Reading an antibody interface on an Mth938-like protein

The surface this antibody covers is built around a beta strand, with helices and loops on either side, and it mixes nonpolar side chains with charged ones. It belongs to the target, an Mth938-like domain-containing protein from Alphaproteobacteria. The binder is an Fv, the paired variable domains of a heavy and a light chain. Every structure and outcome here is computed, and nothing has been measured.

Target sequence: MSLDITPLVSDGRLMISSYGDGRFTVNDRKVEGSILLYENRVEPWTATEASEITLDSIQPLLNVAENYDILIIGYGELSKMPPKDIRLAAKEKGLVLEWMNSGAAARTFTVLQTEDRRTLAAIIAV

Starting antibody: VH: QVQLKQSGPGLVQPSQSLSITCTVSGFSLIFYRVHWVRQSPGKGLEWLGVIGIGGQTYYNTPFTSRLSINKDNSKSQVFFKMNSLQSNDTAIYYCARFPITRGGYIDYWGQGTLVTVSA VL: DILLTQSPVILSVSPGERVSFSCRASQSVDNDLHWYQQRTNGSPRLLIKYASQLQSGIPSRFSGSGSGTDFTLSINSVESEDIADYYCQQTDFPVSTFGAGTKLELK

Folding the sequences together gives this model.
Amino acid sequence: MSLDITPLVSDGRLMISSYGDGRFTVNDRKVEGSILLYENRVEPWTATEASEITLDSIQPLLNVAENYDILIIGYGELSKMPPKDIRLAAKEKGLVLEWMNSGAAARTFTVLQTEDRRTLAAIIAV
Amino acid sequence: QVQLKQSGPGLVQPSQSLSITCTVSGFSLIFYRVHWVRQSPGKGLEWLGVIGIGGQTYYNTPFTSRLSINKDNSKSQVFFKMNSLQSNDTAIYYCARFPITRGGYIDYWGQGTLVTVSA
Amino acid sequence: DILLTQSPVILSVSPGERVSFSCRASQSVDNDLHWYQQRTNGSPRLLIKYASQLQSGIPSRFSGSGSGTDFTLSINSVESEDIADYYCQQTDFPVSTFGAGTKLELK
């Protein structure tokens, strides 16, 4: 009987292997639309564009923040300054906010996961 | 052994471009932001911009039209380019490390690059 | 933009004296205020982070206090090696700003 060796980067952790055409591939499953990534879950996110990124929309991430260090927000394609209320909420929770386009967010999340960094993410599908 | 080692020119002609390479060792650019700060006579330290772990850049407003920061994580290099230099751009230019842990501060600085814009 | 105002511009003191450096922010920065020392011909080095936390390797004669808008860096007994410029910095991600600095010199 051979040992079933899980790849080092997929040891139960969420990994984004592809993105585009309004969807992501997370742990070999295709997920349509924007996503939240927390507590080893992938959940639908209501935001479809950067103007819809609100405190209420990321509340599930803020609710578990004490177990995390980093919050990645992928705002889609167009660059905007991170909203002040989001910056302040992340700071209050002790999270380091990373605010970037969705492609960069997907890649950065996966790299941080391979390095066992405690990371929350909200990413708009592009 | 954290080190930020800067290269780049010492003398630049007016209206030319400045390019500085910051080569880092002892840490990975995928876990740290890099800030750029300059110091000119009479102005002290002036923040110019930052490149984040995902490559996103933010520039101080007066520099947005002429500043470009890029990086190559695999080469451990950050590239600073500023166009259209004039004499008041004469300064020492620094790259500096900013951790993405629970910190909002610069913990290590490069050695600085003196840039003189000739008259 | 958040403005940081440092005062005084120059401090002239004798060795062994206690000195204080002031940094005032134009709006609250909570405790996200950091202090740097720069000796002649050197790069800045971090002294105090988060208003009051001493960075590893920095002598205990340095201390910081304050929150919100008013911050103080103190040296409880100045030594000759402390002759330098001192800067405060705040970061309101993604933007950062520095004060104009305070020069410490010996009488």
């Amino acid at each position: 009987m051979s040992l079933d060796i899980t790849p080092l980067v997929s040891d139960g952790r969420l990994m984004i292997s592809s993105y585009g055409d309004g969807r992501f591939t997370v742990n070999d499953r295709k997920v349509e639309g924007s996503i939240l990534l927390y507590e080893n879950r992938v959940e639908p996110w209501t935001a479809t564009e950067a103007s819809e990124i609100t405190l209420d929309s990321i509340q599930p991430l803020l609710n578990v923040a004490e177990n995390y260090d980093i919050l990645i927000i992928g705002y889609g394609e167009l660059s905007k300054m991170p909203p002040k209320d989001i910056r302040l909420a992340a700071k209050e929770k002790g999270l380091v906010l990373e605010w970037m386009n969705s492609g960069a967010a997907a890649r950065t999340f996966t790299v941080l996961q391979t390095e066992d960094r405690r990371t929350l993410a909200a990413i708009i599908a592009v | 052994q954290v080190q930020l080692k800067q290269s780049g020119p010492g003398l630049v002609q007016p209206s030319q471009s400045l390019s500085i390479t910051c080569t880092v060792s002892g840490f990975s650019l995928i876990f740290y932001r890099v800030h750029w700060v300059r110091q000119s006579p009479g102005k002290g330290l002036e923040w110019l911009g930052v490149i984040g772990i995902g490559g996103q850049t933010y520039y101080n407003t007066p520099f947005t039209s002429r500043l470009s920061i890029n990086k190559d994580n695999s080469k451990s290099q950050v590239f600073f380019k500023m166009n259209s230099l004039q004499s008041n751009d004469t300064a020492i230019y620094y790259c500096a490390r900013f951790p993405i842990t629970r910190g909002g501060y610069i913990d290590y600085w490069g050695q600085g690059t003196l840039v003189t814009v000739s008259a | 933009d958040i403005l940081l105002t440092q005062s005084p511009v120059i401090l002239s003191v004798s060795p062994g004296e206690r000195v204080s450096f002031s940094c005032r922010a134009s709006q609250s920065v909570d405790n996200d205020l950091h202090w740097y020392q720069q000796r002649t011909n050197g790069s800045p080095r971090l002294l105090i982070k988060y208003a009051s936390q001493l960075q590893s390797g920095i002598p205990s004669r340095f201390s910081g206090s304050g929150s919100g808008t008013d911050f103080t860096l103190s040296i409880n007994s100045v030594e000759s090696e402390d002759i330098a410029d001192y800067y405060c910095q705040q970061t309101d991600f993604p933007v950062s700003t520095f004060g104009a600095g305070t020069k410490l010199e010996l009488k």

Residues are numbered sequentially along each chain, not by an antibody scheme. Each step mutates the baseline, the best design so far, and is compared with it.

1. What does mutating heavy Arg33 to Gln do? This CDR-H1 arginine forms a salt bridge with target Glu98 and a hydrogen bond to the backbone of target Leu97. Prediction: the effect is strongly negative. The complex has no reliable modelled arrangement, so new contacts cannot be read. Glutamine is shorter and uncharged, and the loss of reach and charge is the likely cause.

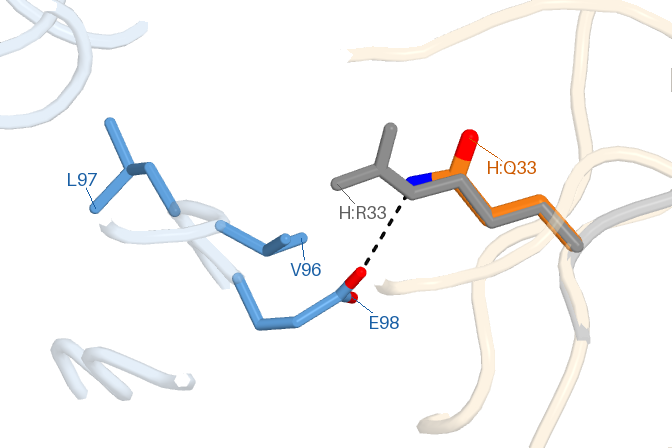
Heavy Arg33 to Gln beside target Val96, Leu97 and Glu98, with the old side chain gray, the new one orange and target residues blue. Throughout, dashed lines are the polar contacts of just the one model drawn; the text counts only contacts that most of the models share.

2. How about heavy Ile100 to Thr? The isoleucine, in CDR-H3, rests against target Ile70. Prediction: the mutation is expected to reduce affinity. Threonine loses that contact and only grazes target Val96 and Arg117. Its hydroxyl is probably a poor match for a largely nonpolar spot.

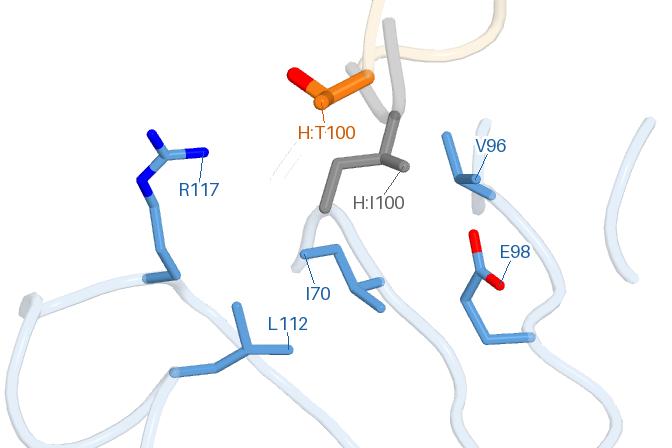
Heavy Ile100 to Thr, with target Ile70, Val96, Glu98, Leu112 and Arg117.

3. What follows from light Phe93 to Glu? This CDR-L3 residue lies against target Pro82 and Leu97, and its backbone hydrogen-bonds to target Arg87. Prediction: the effect is roughly neutral, and the baseline stays. The ring's packing goes, the backbone bond survives, and heavy Phe31 picks up target Val111. The ring may matter less than the backbone bond, which needs no particular side chain.

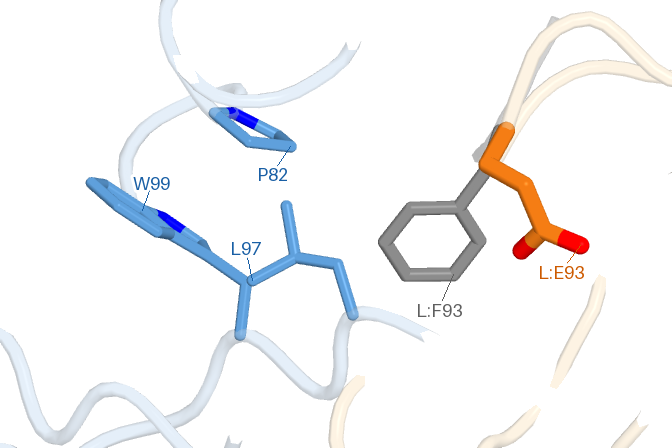
Light Phe93 to Glu, with target Pro82, Leu97 and Trp99.

4. What if heavy Arg33 to Gln comes with light Val29 to Ile? The arginine holds target Leu97 and Glu98, while the CDR-L1 valine makes no lasting target contact. Prediction: the pair is expected to reduce affinity sharply. Gln33 hydrogen-bonds to Glu98, but the salt bridge and the bond to Leu97 are gone, and Ile29 stays off the target. Given step 1, a neutral hydrogen bond seems a poor substitute for arginine's hold.

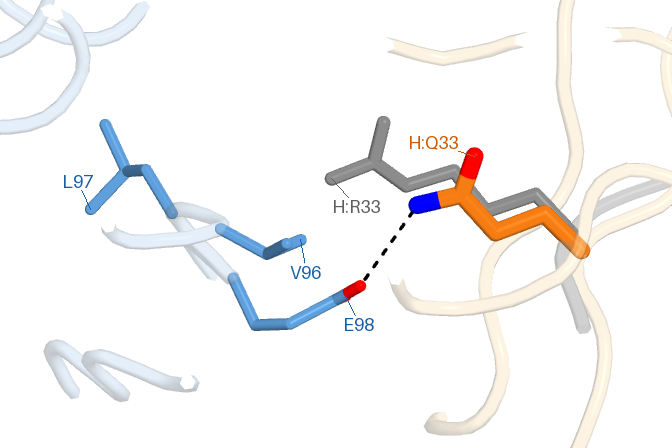
Heavy Arg33 to Gln, with target Val96, Leu97 and Glu98.

5. How do heavy Arg102 to Tyr and light Asp30 to Tyr fare together? Arg102, in CDR-H3, hydrogen-bonds to the backbone of target Tyr68 and touches target Gly94. Asp30, in CDR-L1, forms a salt bridge with target Lys91. Prediction: the effect is large and negative. Tyr102 keeps only the Gly94 contact, and Tyr30 finds no steady partner. Each mutation removes a charge and a polar link, so either or both could be responsible.

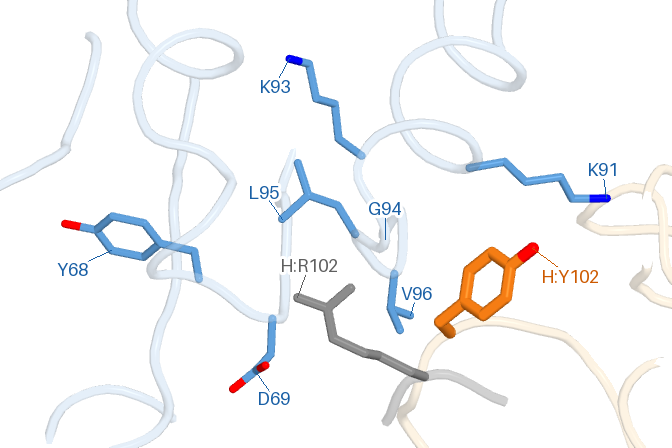
Heavy Arg102 to Tyr, with target Tyr68, Asp69, Lys91, Lys93, Gly94, Leu95 and Val96.

6. What happens with heavy Arg33 to Ser plus light Val29 to Ala? Of the two original residues, only the arginine engages the target, at Leu97 and Glu98. Prediction: the effect is negative. Ser33 makes no lasting contact, Ala29 just brushes target Lys91, and heavy Arg102 comes away from target Gly94. The missing salt bridge probably contributes, though the contacts do not explain why this pair suffers less than the glutamine variants.

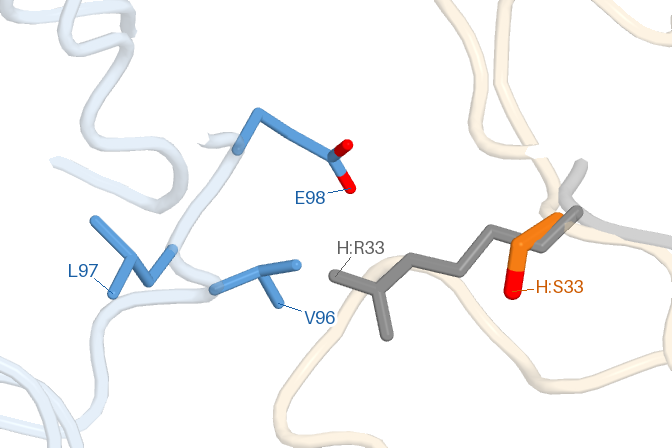
Heavy Arg33 to Ser, with target Val96, Leu97 and Glu98.

7. What does heavy Ile100 to Val do? The isoleucine's packing partner is target Ile70. Prediction: the mutation is expected to enhance affinity greatly, and it becomes the baseline. Valine keeps Ile70 and also settles against target Val96 and Glu98. Being one carbon smaller may let the loop sit closer to the strand. Threonine has nearly the same shape yet fared badly, which suggests the site wants a side chain both compact and nonpolar.

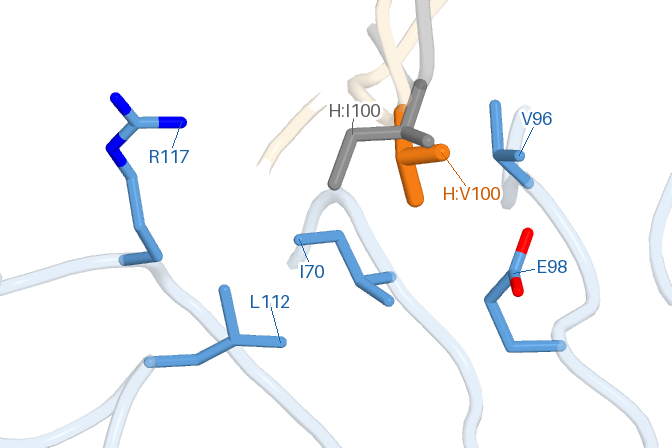
Heavy Ile100 to Val, with target Ile70, Val96, Glu98, Leu112 and Arg117.

8. How does heavy Arg33 to Gln behave with heavy Val100 in place? The arginine still bonds to the target's Leu97 backbone and Glu98 side chain. Prediction: the effect is strongly negative. As in step 1, no dependable pose emerges. The added CDR-H3 packing apparently cannot replace the charged anchor.

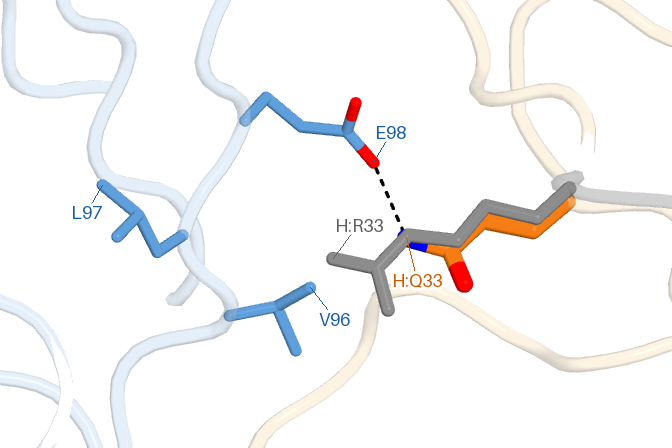
Heavy Arg33 to Gln, with target Val96, Leu97 and Glu98.

9. What comes of heavy Arg33 to Leu with heavy Gly104 to Asn? Arg33 links to target Leu97 and Glu98, and Gly104, in CDR-H3, lightly touches target Val96. Prediction: a large reduction in affinity is expected. The model cannot place the antibody with confidence. Leucine's side chain can make neither of arginine's polar bonds, and asparagine may crowd the loop, but their effects cannot be separated here.

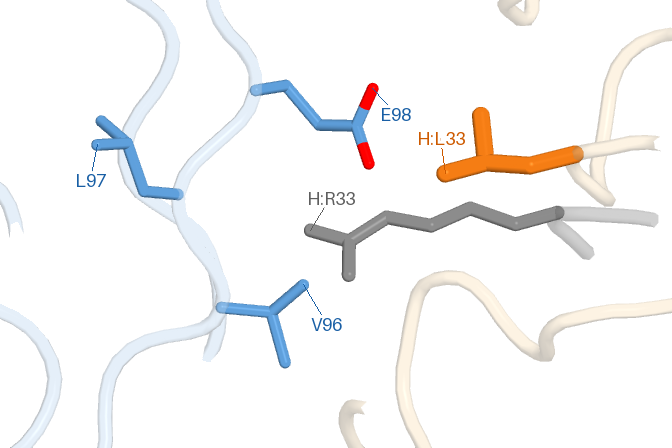
Heavy Arg33 to Leu, with target Val96, Leu97 and Glu98.

10. What is the effect of light Pro94 to Leu? This CDR-L3 proline sits against target Met81 and Pro82. Prediction: it is negative. Leucine makes no steady contact, although light Phe93 gains packing with target Met81 and Arg87. In the heavy chain, Phe98 loses target Val96, Val100 loses target Glu98, and Arg102 loses a bond to the backbone of target Ala65. Proline's rigidity may hold a loop shape that helps seat both chains.

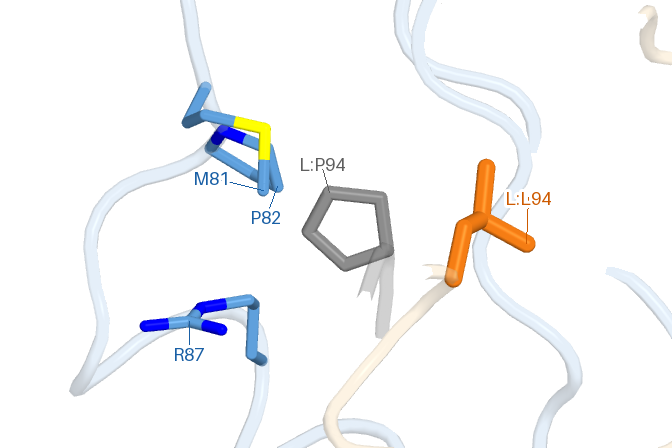
Light Pro94 to Leu, with target Met81, Pro82 and Arg87.

11. What about heavy Gly104 to Lys? The glycine makes only glancing contact with target Val96. Prediction: the mutation is expected to reduce affinity substantially. Lysine merely skims target Lys91, while heavy Phe98, Val100 and Arg102 lose packing with target Val96, Glu98 and Asp69, respectively. The loop may need glycine's small size or backbone freedom, a reading that also fits step 9.

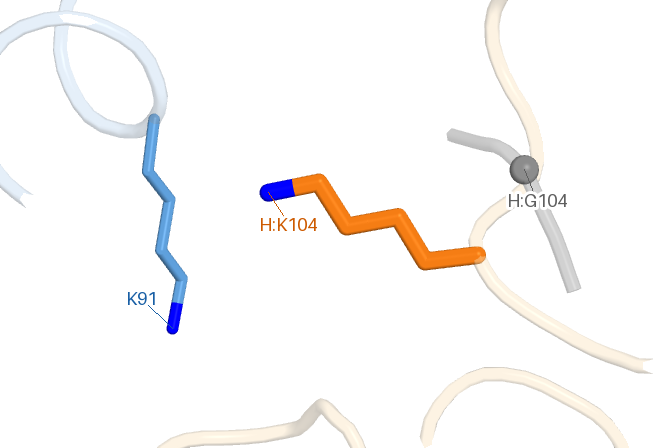
Heavy Gly104 to Lys near target Lys91, with the old binder laid onto the new pose.

12. Where does heavy Thr101 to Lys lead? This CDR-H3 threonine lightly touches target Asp69, Ile70 and Val96. Prediction: the effect is strongly negative. Lysine grazes only Val96 and makes no salt bridge with Asp69. Heavy Phe98 loses Val96, and heavy Arg102 loses its bonds to the backbone of target Ala65 and Tyr68. Light Asp30 regains a salt bridge with target Lys91, but the long lysine probably unsettles CDR-H3 too much for that to compensate.

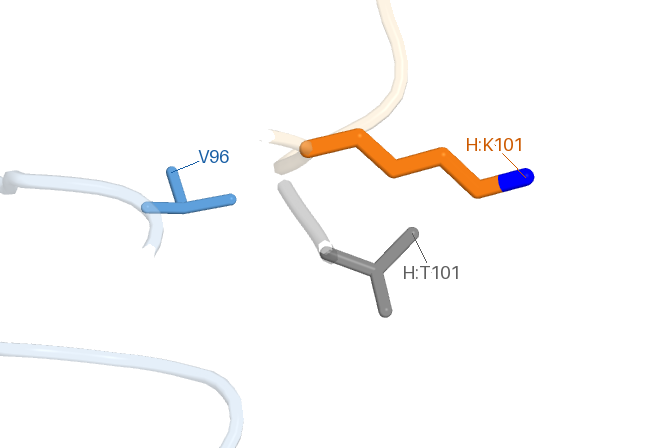
Heavy Thr101 to Lys near target Val96, with the old binder laid onto the new pose.

13. How do light Gln53 to Thr and light Thr91 to Leu work together? Gln53, in CDR-L2, has no lasting target contact, and Thr91, in CDR-L3, only brushes target Lys91. Prediction: the effect is positive, and both mutations join the baseline. Thr53 stays off the target, the backbone of Leu91 hydrogen-bonds to target Lys91, and heavy Gln56 gains a hydrogen bond to target Ser79. Neither bond uses a new side chain, so the benefit may come from a shift in seating. Neither mutation can be credited alone.

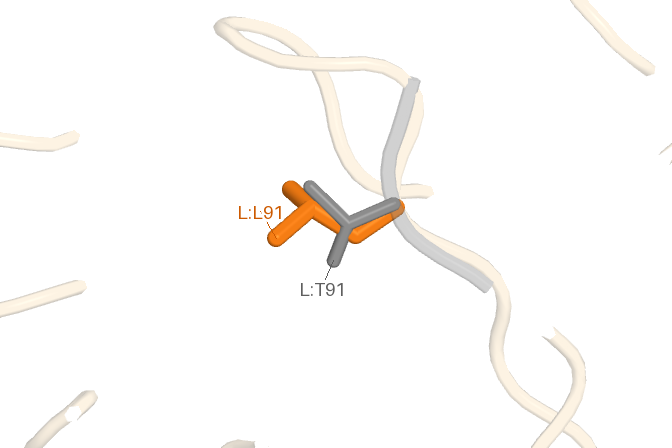
Light Thr91 to Leu, with no target residue close enough to be drawn.

14. What does heavy Phe31 to Leu change? This CDR-H1 ring lies against target Leu112, Glu115 and Arg117. Prediction: affinity is expected to stay about the same, and the baseline keeps phenylalanine. Leucine retains Glu115 and Arg117 but loses Leu112, and heavy Ile53 loses a backbone hydrogen bond to target Glu98. A smaller nonpolar side chain seems to cover this patch adequately.

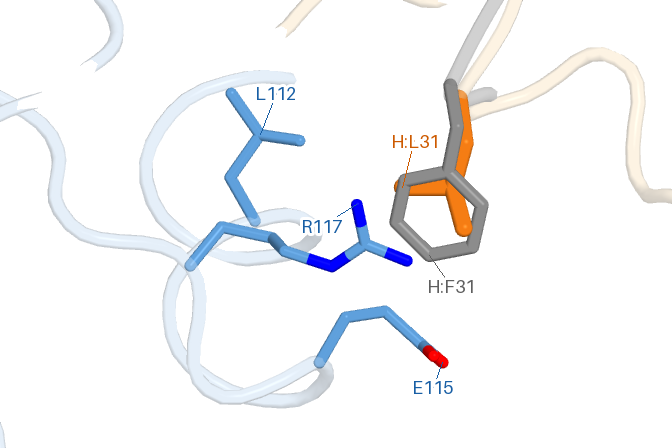
Heavy Phe31 to Leu, with target Leu112, Glu115 and Arg117.

The best design is the one from step 13, carrying heavy Ile100 to Val, light Gln53 to Thr and light Thr91 to Leu. Its modelled interface is confident, and it is expected to bind much more strongly than the starting antibody.

Final antibody: VH: QVQLKQSGPGLVQPSQSLSITCTVSGFSLIFYRVHWVRQSPGKGLEWLGVIGIGGQTYYNTPFTSRLSINKDNSKSQVFFKMNSLQSNDTAIYYCARFPVTRGGYIDYWGQGTLVTVSA VL: DILLTQSPVILSVSPGERVSFSCRASQSVDNDLHWYQQRTNGSPRLLIKYASTLQSGIPSRFSGSGSGTDFTLSINSVESEDIADYYCQQLDFPVSTFGAGTKLELK

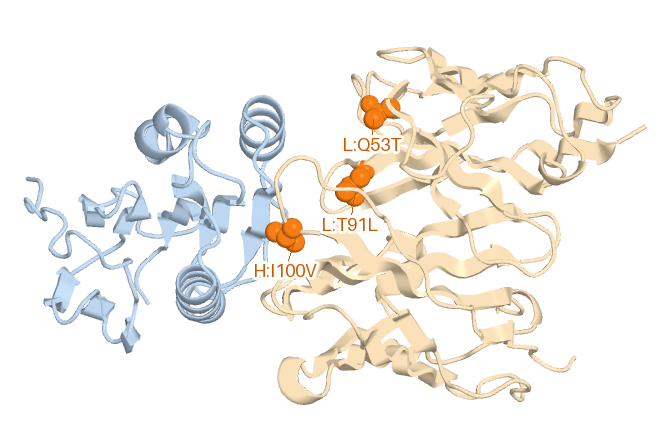
The whole final complex, with the target pale blue, the binder pale orange and side chains that differ from the start as orange spheres.

What does this target want? The predictions favor a close fit to its strand, with arginine at heavy 33 pairing with target Glu98 and compact, nonpolar valine at heavy 100 against target Ile70, Val96 and Glu98. They also support keeping heavy Arg102, which reaches target Asp69 and nearby backbone despite the like charge of target Arg118, though it was never mutated alone.

On the light chain, the predictions favor Pro94 against target Met81 and Pro82, and Thr53 with Leu91 as a pair. Light Asp32 and Asp92 meet target Lys91 and Arg87, and heavy Tyr58 packs against target Met81 and Pro82, but these positions are untested. Heavy 31 tolerates leucine and light 93 tolerates glutamate. The changes to avoid are an uncharged residue at heavy 33, a polar threonine at heavy 100, leucine at light 94, and lysine in place of heavy Thr101 or Gly104, small residues that touch little yet appear to keep CDR-H3 in position.